Nanobody variants against a toxin-like protein from Paenibacillus larvae

Target, the Paenibacillus larvae toxin-like protein: MKKFLKSICITMTLAVALSTTALASEAGPNLKATYENSEIERQQSSVEFGQIANTEGGISARSYETMATGESLIYKTPAVTPTLIGTGSTTPKNWKYSTTAQNGLFLFNGGWVGKAIGQKGLGTPGKSSSASSIIYTPGIWRSITNHSVAYSFRIFYAESAKNL

Starting nanobody, numbered sequentially along the chain: QVQLQESGGGLVQPGGSLRLSCAASGSVSDIVEMGWYRQAPGKQRELVAAIVEGIGTLYADSVKGRFTISRDNAKNTVYLQMNSLKPEDTAVYYCTAFLRSSTKFYWGQGTQVTVSS

Here is the predicted structure of the unmutated complex.
Amino acid sequence: MKKFLKSICITMTLAVALSTTALASEAGPNLKATYENSEIERQQSSVEFGQIANTEGGISARSYETMATGESLIYKTPAVTPTLIGTGSTTPKNWKYSTTAQNGLFLFNGGWVGKAIGQKGLGTPGKSSSASSIIYTPGIWRSITNHSVAYSFRIFYAESAKNL
Amino acid sequence: QVQLQESGGGLVQPGGSLRLSCAASGSVSDIVEMGWYRQAPGKQRELVAAIVEGIGTLYADSVKGRFTISRDNAKNTVYLQMNSLKPEDTAVYYCTAFLRSSTKFYWGQGTQVTVSS
């Protein structure tokens, strides 16, 4: 499992792995807390993440806002021999924010096994998208997207997922 | 909801060309995929070409190198340039869109393409 996940993660997150390792500890616990609740499955397909102070009303009006929404979709094309498509996107709440998205398709076999990985999408700044596809075979499938959002020396990470 | 308006079908000789157009209106910002599917008499519907957010273009093997899909985002219109047409390309061609929020495919009424040998 660990070798298997490392092989998939290296392929899927080669450019993101350094950012994830270095900055995940600085992003704090929000990422894990998002995925541990019973509502995570609804939030897993669409998650809000990142934290930034809202100072537009001056320092006395300071509040904190999320920075981006990450989404994952999965569907079969409506054909006799379907293509399974996974898509992911990271939509910033402000045009100044940079984002990434990288999607993969996973088949359950005693654990989630990566079967396809999309190219990493970049928004520097702006929205990012990534998608992956494979000829559909029967099984339990999941689309998983790794997301990031960055501004002003801060970077935050999230994962979204949706079962077929 | 989206509405899809196809145009550009017709009769053409083998080796000829046609260009199909499909304009989308309605919830167009919600579109994840736009593309073309076809169904010949007595056959099942098949993918021809699609543009998918995050991938780019997908093509059926039977049309690669002959067909080109493109999109004008300002007009929310996709085009299918069909070159080197063969009798086996004869079918009704349907424009489709897959919407994020409904997770459904929406279909045009179809346009007939006939390649007579």
């Amino acid at each position: 499992m660990k070798k298997f996940l490392k092989s998939i993660c290296i392929t899927m997150t080669l450019a993101v792995a350094l950012s994830t390792t270095a900055l995940a500890s600085e992003a704090g616990p929000n990422l894990k807390a998002t995925y541990e609740n019973s509502e995570i499955e609804r939030q897993q397909s669409s998650v809000e993440f990142g934290q930034i102070a809202n100072t537009e009303g001056g320092i006395s009006a300071r509040s904190y806002e999320t920075m981006a929404t990450g989404e994952s979709l999965i569907y079969k094309t409506p054909a006799v021999t379907p293509t399974l498509i996974g898509t992911g996107s990271t939509t910033p709440k402000n045009w100044k924010y940079s984002t990434t998205a990288q999607n993969g398709l996973f088949l359950f076999n005693g654990g989630w096994v990566g079967k396809a990985i999309g190219q990493k999408g970049l928004g520097t700044p702006g929205k990012s998208s990534s998608a992956s596809s494979i000829i559909y075979t029967p099984g339990i499938w999941r689309s998983i997207t790794n997301h990031s959002v960055a501004y002003s020396f801060r970077i935050f990470y999230a994962e979204s997922a949706k079962n077929l | 909801q989206v509405q899809l308006q196809e145009s550009g079908g017709g009769l053409v000789q083998p080796g000829g060309s046609l260009r199909l157009s499909c304009a989308a209106s309605g919830s167009v910002s919600d579109i994840v995929e736009m593309g073309w599917y076809r169904q010949a008499p007595g056959k099942q519907r098949e993918l021809v070409a699609a543009i998918v957010e995050g991938i780019g273009t997908l093509y059926a093997d039977s049309v690669k190198g002959r067909f080109t899909i493109s999109r004008d985002n300002a007009k929310n219109t996709v085009y299918l340039q069909m070159n080197s047409l063969k009798p086996e390309d004869t079918a009704v061609y349907y424009c489709t869109a897959f919407l994020r929020s409904s997770t459904k495919f929406y279909w045009g009424q179809g346009t007939q393409v006939t390649v007579s040998s």

All structures and effects on binding described here are computed by a model, not measured.

Variant 1. V32->T, in CDR1 of the starting template, is strongly disfavored by the calculation. The binder's V32 lightly brushes target L73, Y75 and T87, and with threonine the model finds no reliable placement for the nanobody. The two side chains are nearly the same size, so the likely cost is a hydroxyl where a nonpolar group fits better, either against the target or within the loop.

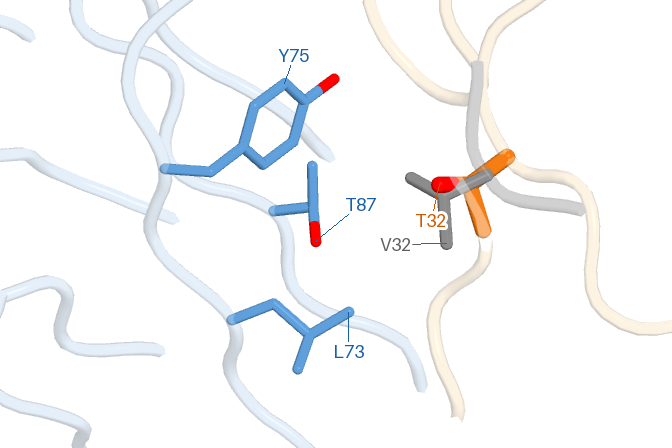
V32->T beside target L73, Y75 and T87, with the old side chain in gray, the new one in orange and target residues in blue. In every panel, a dashed line is a polar contact in that particular model; some don't hold up in repeat predictions, and the text doesn't count them.

Variant 2. E33->Q, in CDR1, is predicted to weaken binding greatly. The template's E33 lies against target Y75 and forms a hydrogen bond with it, whereas the variant has no dependable bound structure. Glutamine keeps the shape but loses the charge, which suggests that a carboxylate is the better partner for the tyrosine hydroxyl.

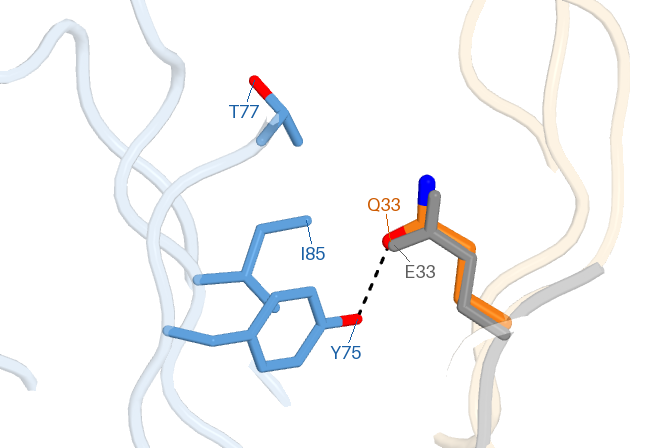
E33->Q with target Y75, T77 and I85.

Variant 3. With E53->P, in CDR2, predicted affinity decreases sharply. The binder's E53 forms a salt bridge with target K127 and a hydrogen bond with target S129, and the modelled complex becomes uncertain once it is replaced. A proline side chain can make neither bond and also restricts the backbone, so a distorted loop is as plausible a cause as the missing contacts.

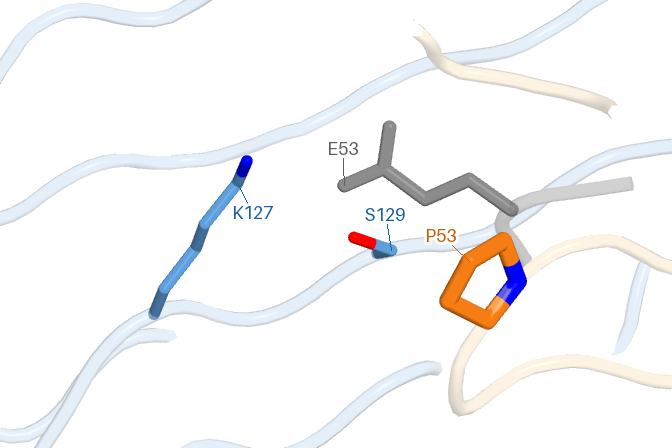
E53->P laid onto the template's pose, with target K127 and S129.

Variant 4. The calculation strongly disfavors V52->T/I55->L/L58->F, all in CDR2. In the template, V52 rests on target I85, I55 lies against target A131 and S132, and L58 grazes target I85 and S133. The variant cannot be placed with confidence. Added polarity, altered branching or extra bulk could each spoil the fit to these strands, and their effects cannot be separated here.

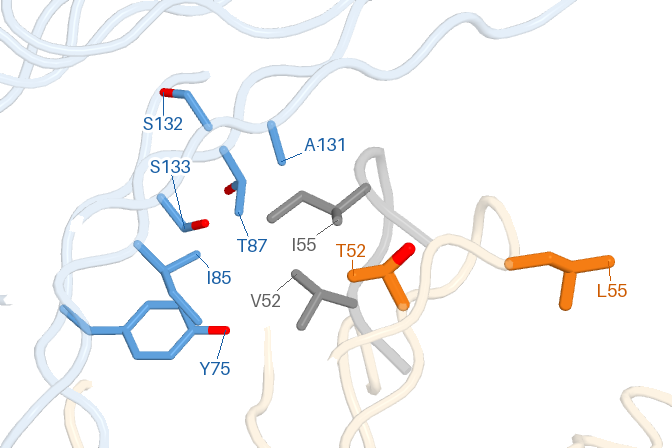
V52->T/I55->L laid onto the template's pose, with target residues including I85, A131, S132 and S133.

Variant 5. E33->L/F98->L/K104->R brings a large decrease in predicted affinity. The binder's E33 and F98 both engage target Y75, while its K104 has no consistent partner, and no convincing complex emerges after the replacements. Removing both a hydrogen bond and an aromatic neighbor from that tyrosine is a likely explanation, though the variant isolates none of its changes.

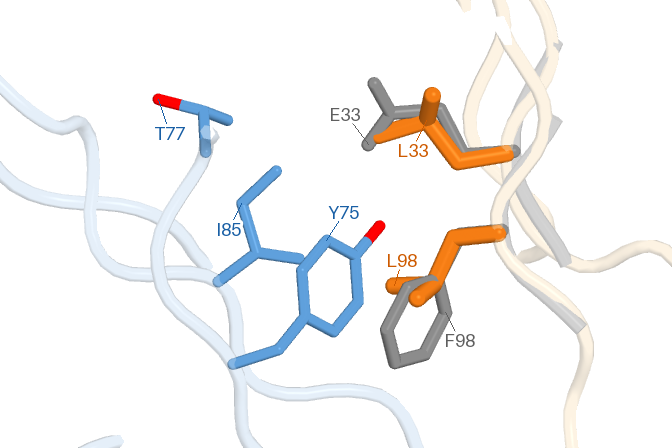
E33->L/F98->L laid onto the template's pose, with target Y75, T77 and I85.

Variant 6. F98->L alone, in CDR3, is predicted to weaken binding severely. The template's phenylalanine sits against target Y75, and leucine leaves the binding mode unresolved. Hydrophobic character is apparently not enough at this position, where the reach and flat face of a ring may be needed.

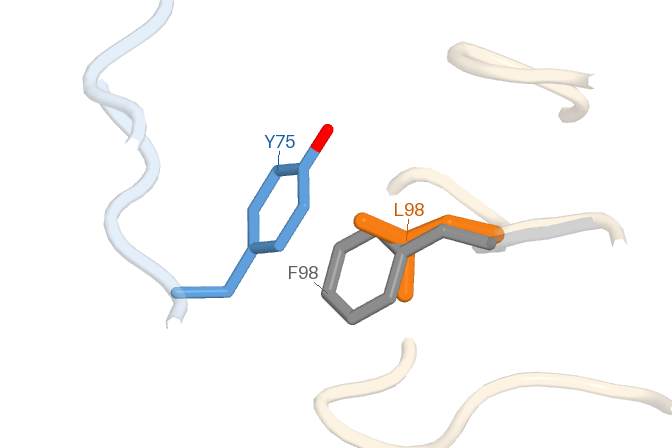
F98->L laid onto the template's pose, with target Y75.

Variant 7. I55->V, in CDR2, is heavily disfavored by the calculation. The binder's I55 leans on target A131 and S132, and with valine the model no longer settles on a trustworthy arrangement. The side chain is only one carbon shorter, so this contact does not readily explain so large an effect.

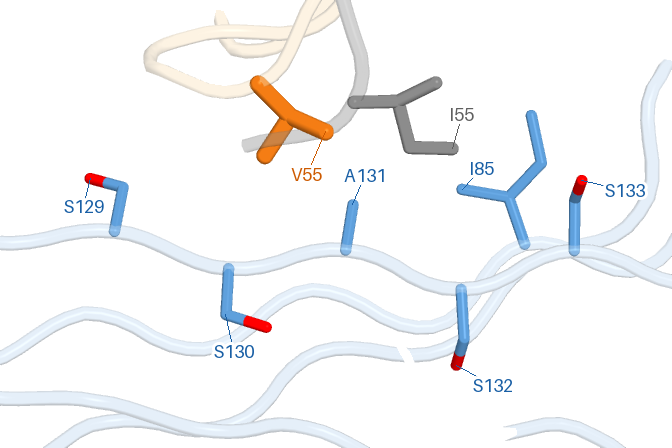
I55->V with target I85 and the stretch from S129 to S133.

Variant 8. F105->Y, in CDR3, is predicted to strengthen binding. Old and new rings both lie against target Y75, T77 and P78. Tyrosine keeps the aromatic face, which suits a neighboring proline, and its hydroxyl may be comfortable at a partly exposed edge, but no new contact accounts for the gain. This variant becomes the template.

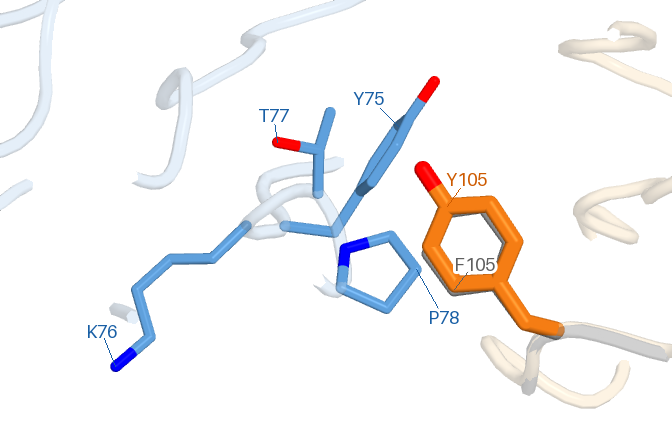
F105->Y with target Y75, K76, T77 and P78.

Variant 9. Predicted affinity decreases steeply with E33->L/F98->L/Y105->F. All of these binder positions meet target Y75 in the template, and Y105 also covers target T77 and P78. The variant yields no reliable complex. It undoes the previous gain and includes a replacement already disfavored alone, so it says little about leucine at binder position 33.

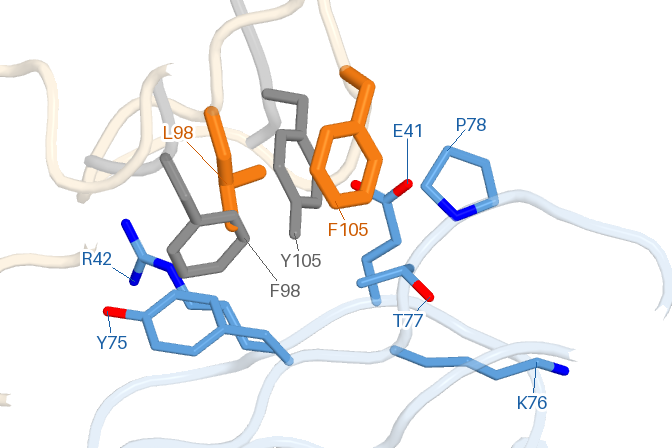
F98->L/Y105->F with target residues including Y75, K76, T77 and P78.

Variant 10. E53->W is strongly disfavored by the calculation. The template's E53 pairs with target K127 and rests against target S129, while the tryptophan variant has no well-defined placement. Together with the proline result, this suggests that a flexible, polar side chain suits the spot better than a rigid or bulky one.

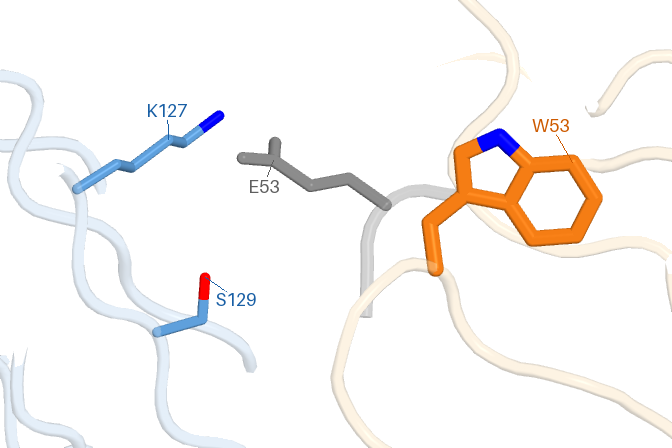
E53->W with target K127 and S129.

Variant 11. E33->P is predicted to weaken binding greatly. The binder's glutamate forms a hydrogen bond with target Y75, and with proline the bound structure is uncertain. Proline may bend CDR1, but since even glutamine is disfavored here, loss of the carboxylate is the simplest shared explanation.

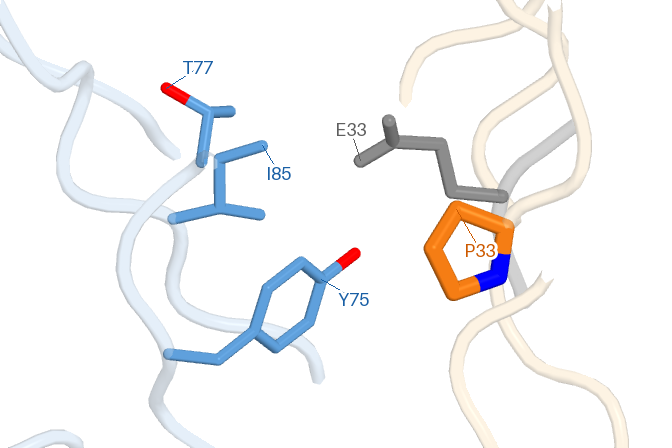
E33->P with target Y75, T77 and I85.

Variant 12. F98->L, now in the template carrying Y105, again causes a large decrease in predicted affinity. The binder's F98 still lies against target Y75, and leucine again gives no credible complex. The binder's Y105 reaches the same target residue but apparently cannot make up for the missing ring.

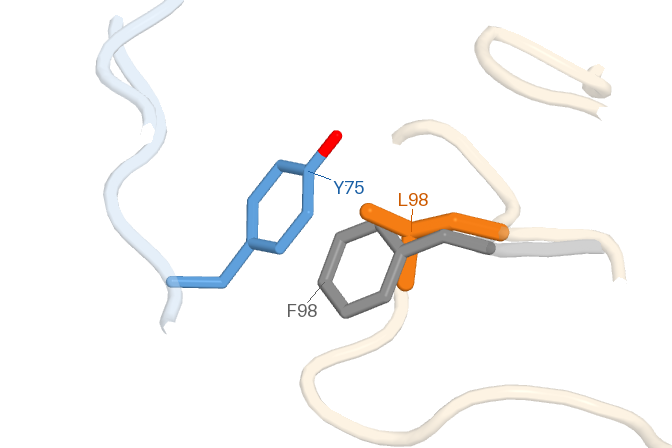
F98->L overlaid on the template's pose, beside target Y75.

Variant 13. With R100->H, in CDR3, predicted affinity decreases. Histidine keeps the contact with target L73 but loses arginine's salt bridge to target E71. Elsewhere, binder R45 gains a backbone hydrogen bond with target V80, and binder V32 loses its contact with target T87. The replacement also removes a positive charge near target K127, so the salt bridge seems to be worth more than that repulsion costs.

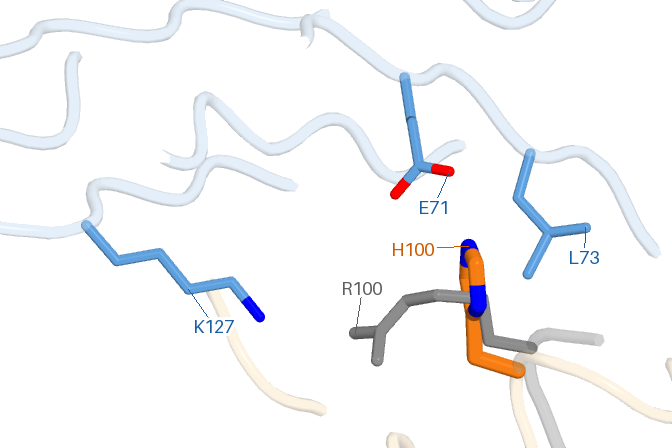
R100->H with target E71, L73 and K127.

Variant 14. The calculation strongly disfavors G54->H, in CDR2. Glycine only skims target S129, S130 and A131, whereas histidine presses against S129 and forms a hydrogen bond with it. However, binder E53 loses its contacts with target K127 and S129, and binder V32 shifts from target T87 to Y75. The ring probably wins its own contact by displacing its neighbors.

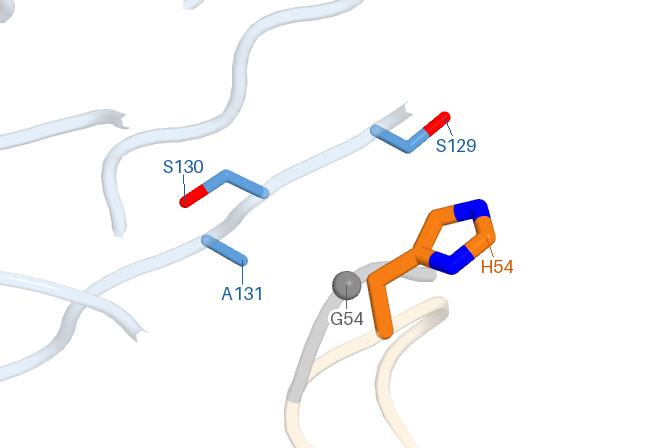
G54->H with target S129, S130 and A131.

Variant 15. G56->S, in CDR2, produces a large increase in predicted affinity. Glycine has no stable target contact, and serine only just reaches target A131. Around it, binder V32 gains contact with target L73, binder V52 with target A131 and binder E53 with target T87. Meanwhile, binder I55 leaves target A131 and E53 loses its salt bridge to target K127, which therefore appears dispensable. Serine may act indirectly, by shaping the loop so that it sits better on the strands. This variant becomes the template.

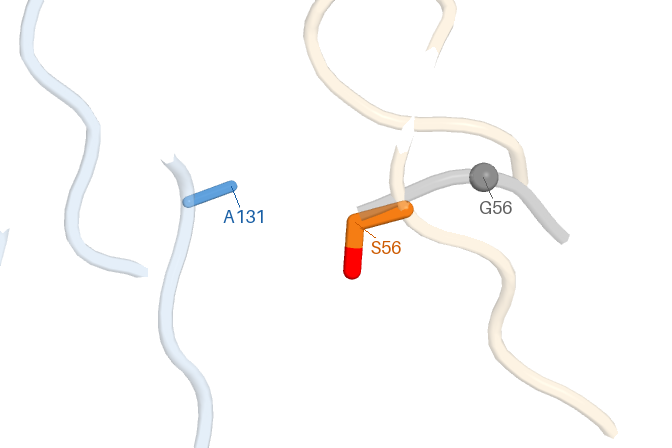
G56->S with target A131.

Variant 16. G54->D/I55->V/T103->M is favored by the calculation. Binder position 54 has no lasting target contact before or after. Binder V55 lies against target S129 and S130, where isoleucine meets only S129. In CDR3, threonine grazes target K162, and the longer methionine also brushes target L73, I74 and Y75. Broader contact may help, but no single replacement can take the credit. Since I55->V is disfavored in variant 7, its effect seems to depend on the surrounding sequence. All three replacements enter the template.

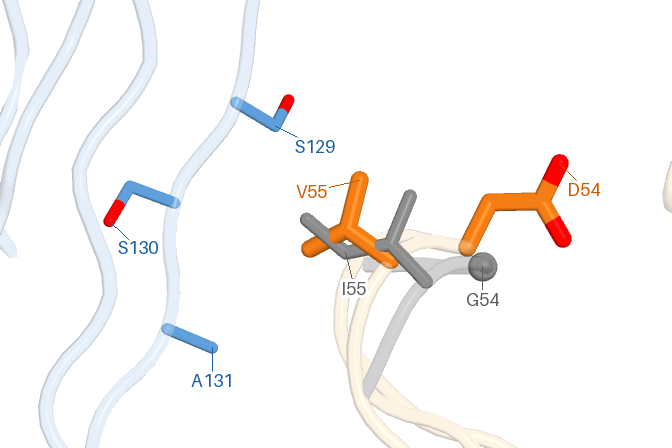
G54->D/I55->V with target S129, S130 and A131.

Variant 17. V55->I/S56->E/L58->F is predicted to weaken binding severely. In the template, V55 contacts target S129 and S130, S56 lies at the edge of target A131, and L58 rests on target I85. The variant cannot be positioned reliably. Glutamate may upset a loop that is already acidic, or phenylalanine may crowd the strand. L58->F also appears in variant 4, but is never tested alone.

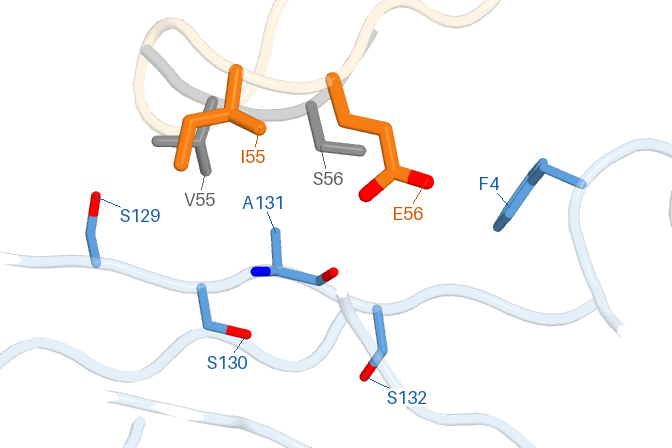
V55->I/S56->E with target residues including S129, S130, A131 and S132.

The best design is variant 16, which carries G54->D/I55->V/G56->S/T103->M/F105->Y. Its predicted affinity is far above that of the starting nanobody, and its interface is modelled with confidence.

Final sequence: QVQLQESGGGLVQPGGSLRLSCAASGSVSDIVEMGWYRQAPGKQRELVAAIVEDVSTLYADSVKGRFTISRDNAKNTVYLQMNSLKPEDTAVYYCTAFLRSSMKYYWGQGTQVTVSS

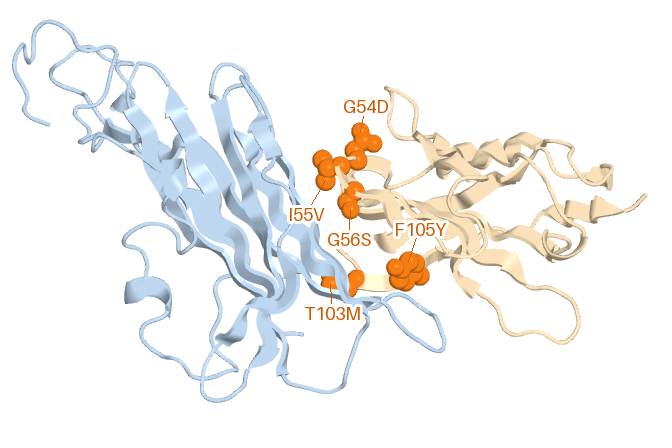
The whole final complex, with the target in pale blue, the binder in pale orange and side chains that differ from the start as orange spheres.

The predictions favor a binder that surrounds target Y75, with glutamate at binder position 33 for a hydrogen bond, phenylalanine at 98, and tyrosine in preference to phenylalanine at 105. The binder's Y105 continues onto target T77 and P78. Its framework covers the same loop, with Y37 and W107 against target P78 and Q44 against target V80, although these positions are not varied. Nonpolar valine is preferred at binder position 32, beside target L73, and arginine at 100, where it reaches target E71.

Along the target strands, the predictions favor serine at binder position 56, apparently for loop shape, and glutamate at 53, against target T87 and S129. Aliphatic side chains complete this surface: binder V52 and L58 meet target I85, and binder V55 meets target S129 and S130. The binder's D54, V55 and M103 are supported only as a group.

The binder changes to avoid, by these calculations, are removing the carboxylate at 33, the ring at 98 or the salt bridge at 100, and placing threonine at 32, proline or tryptophan at 53, or histidine at 54. Even conservative replacements can carry a large predicted cost, and a preference found in one version of CDR2 may not hold in another.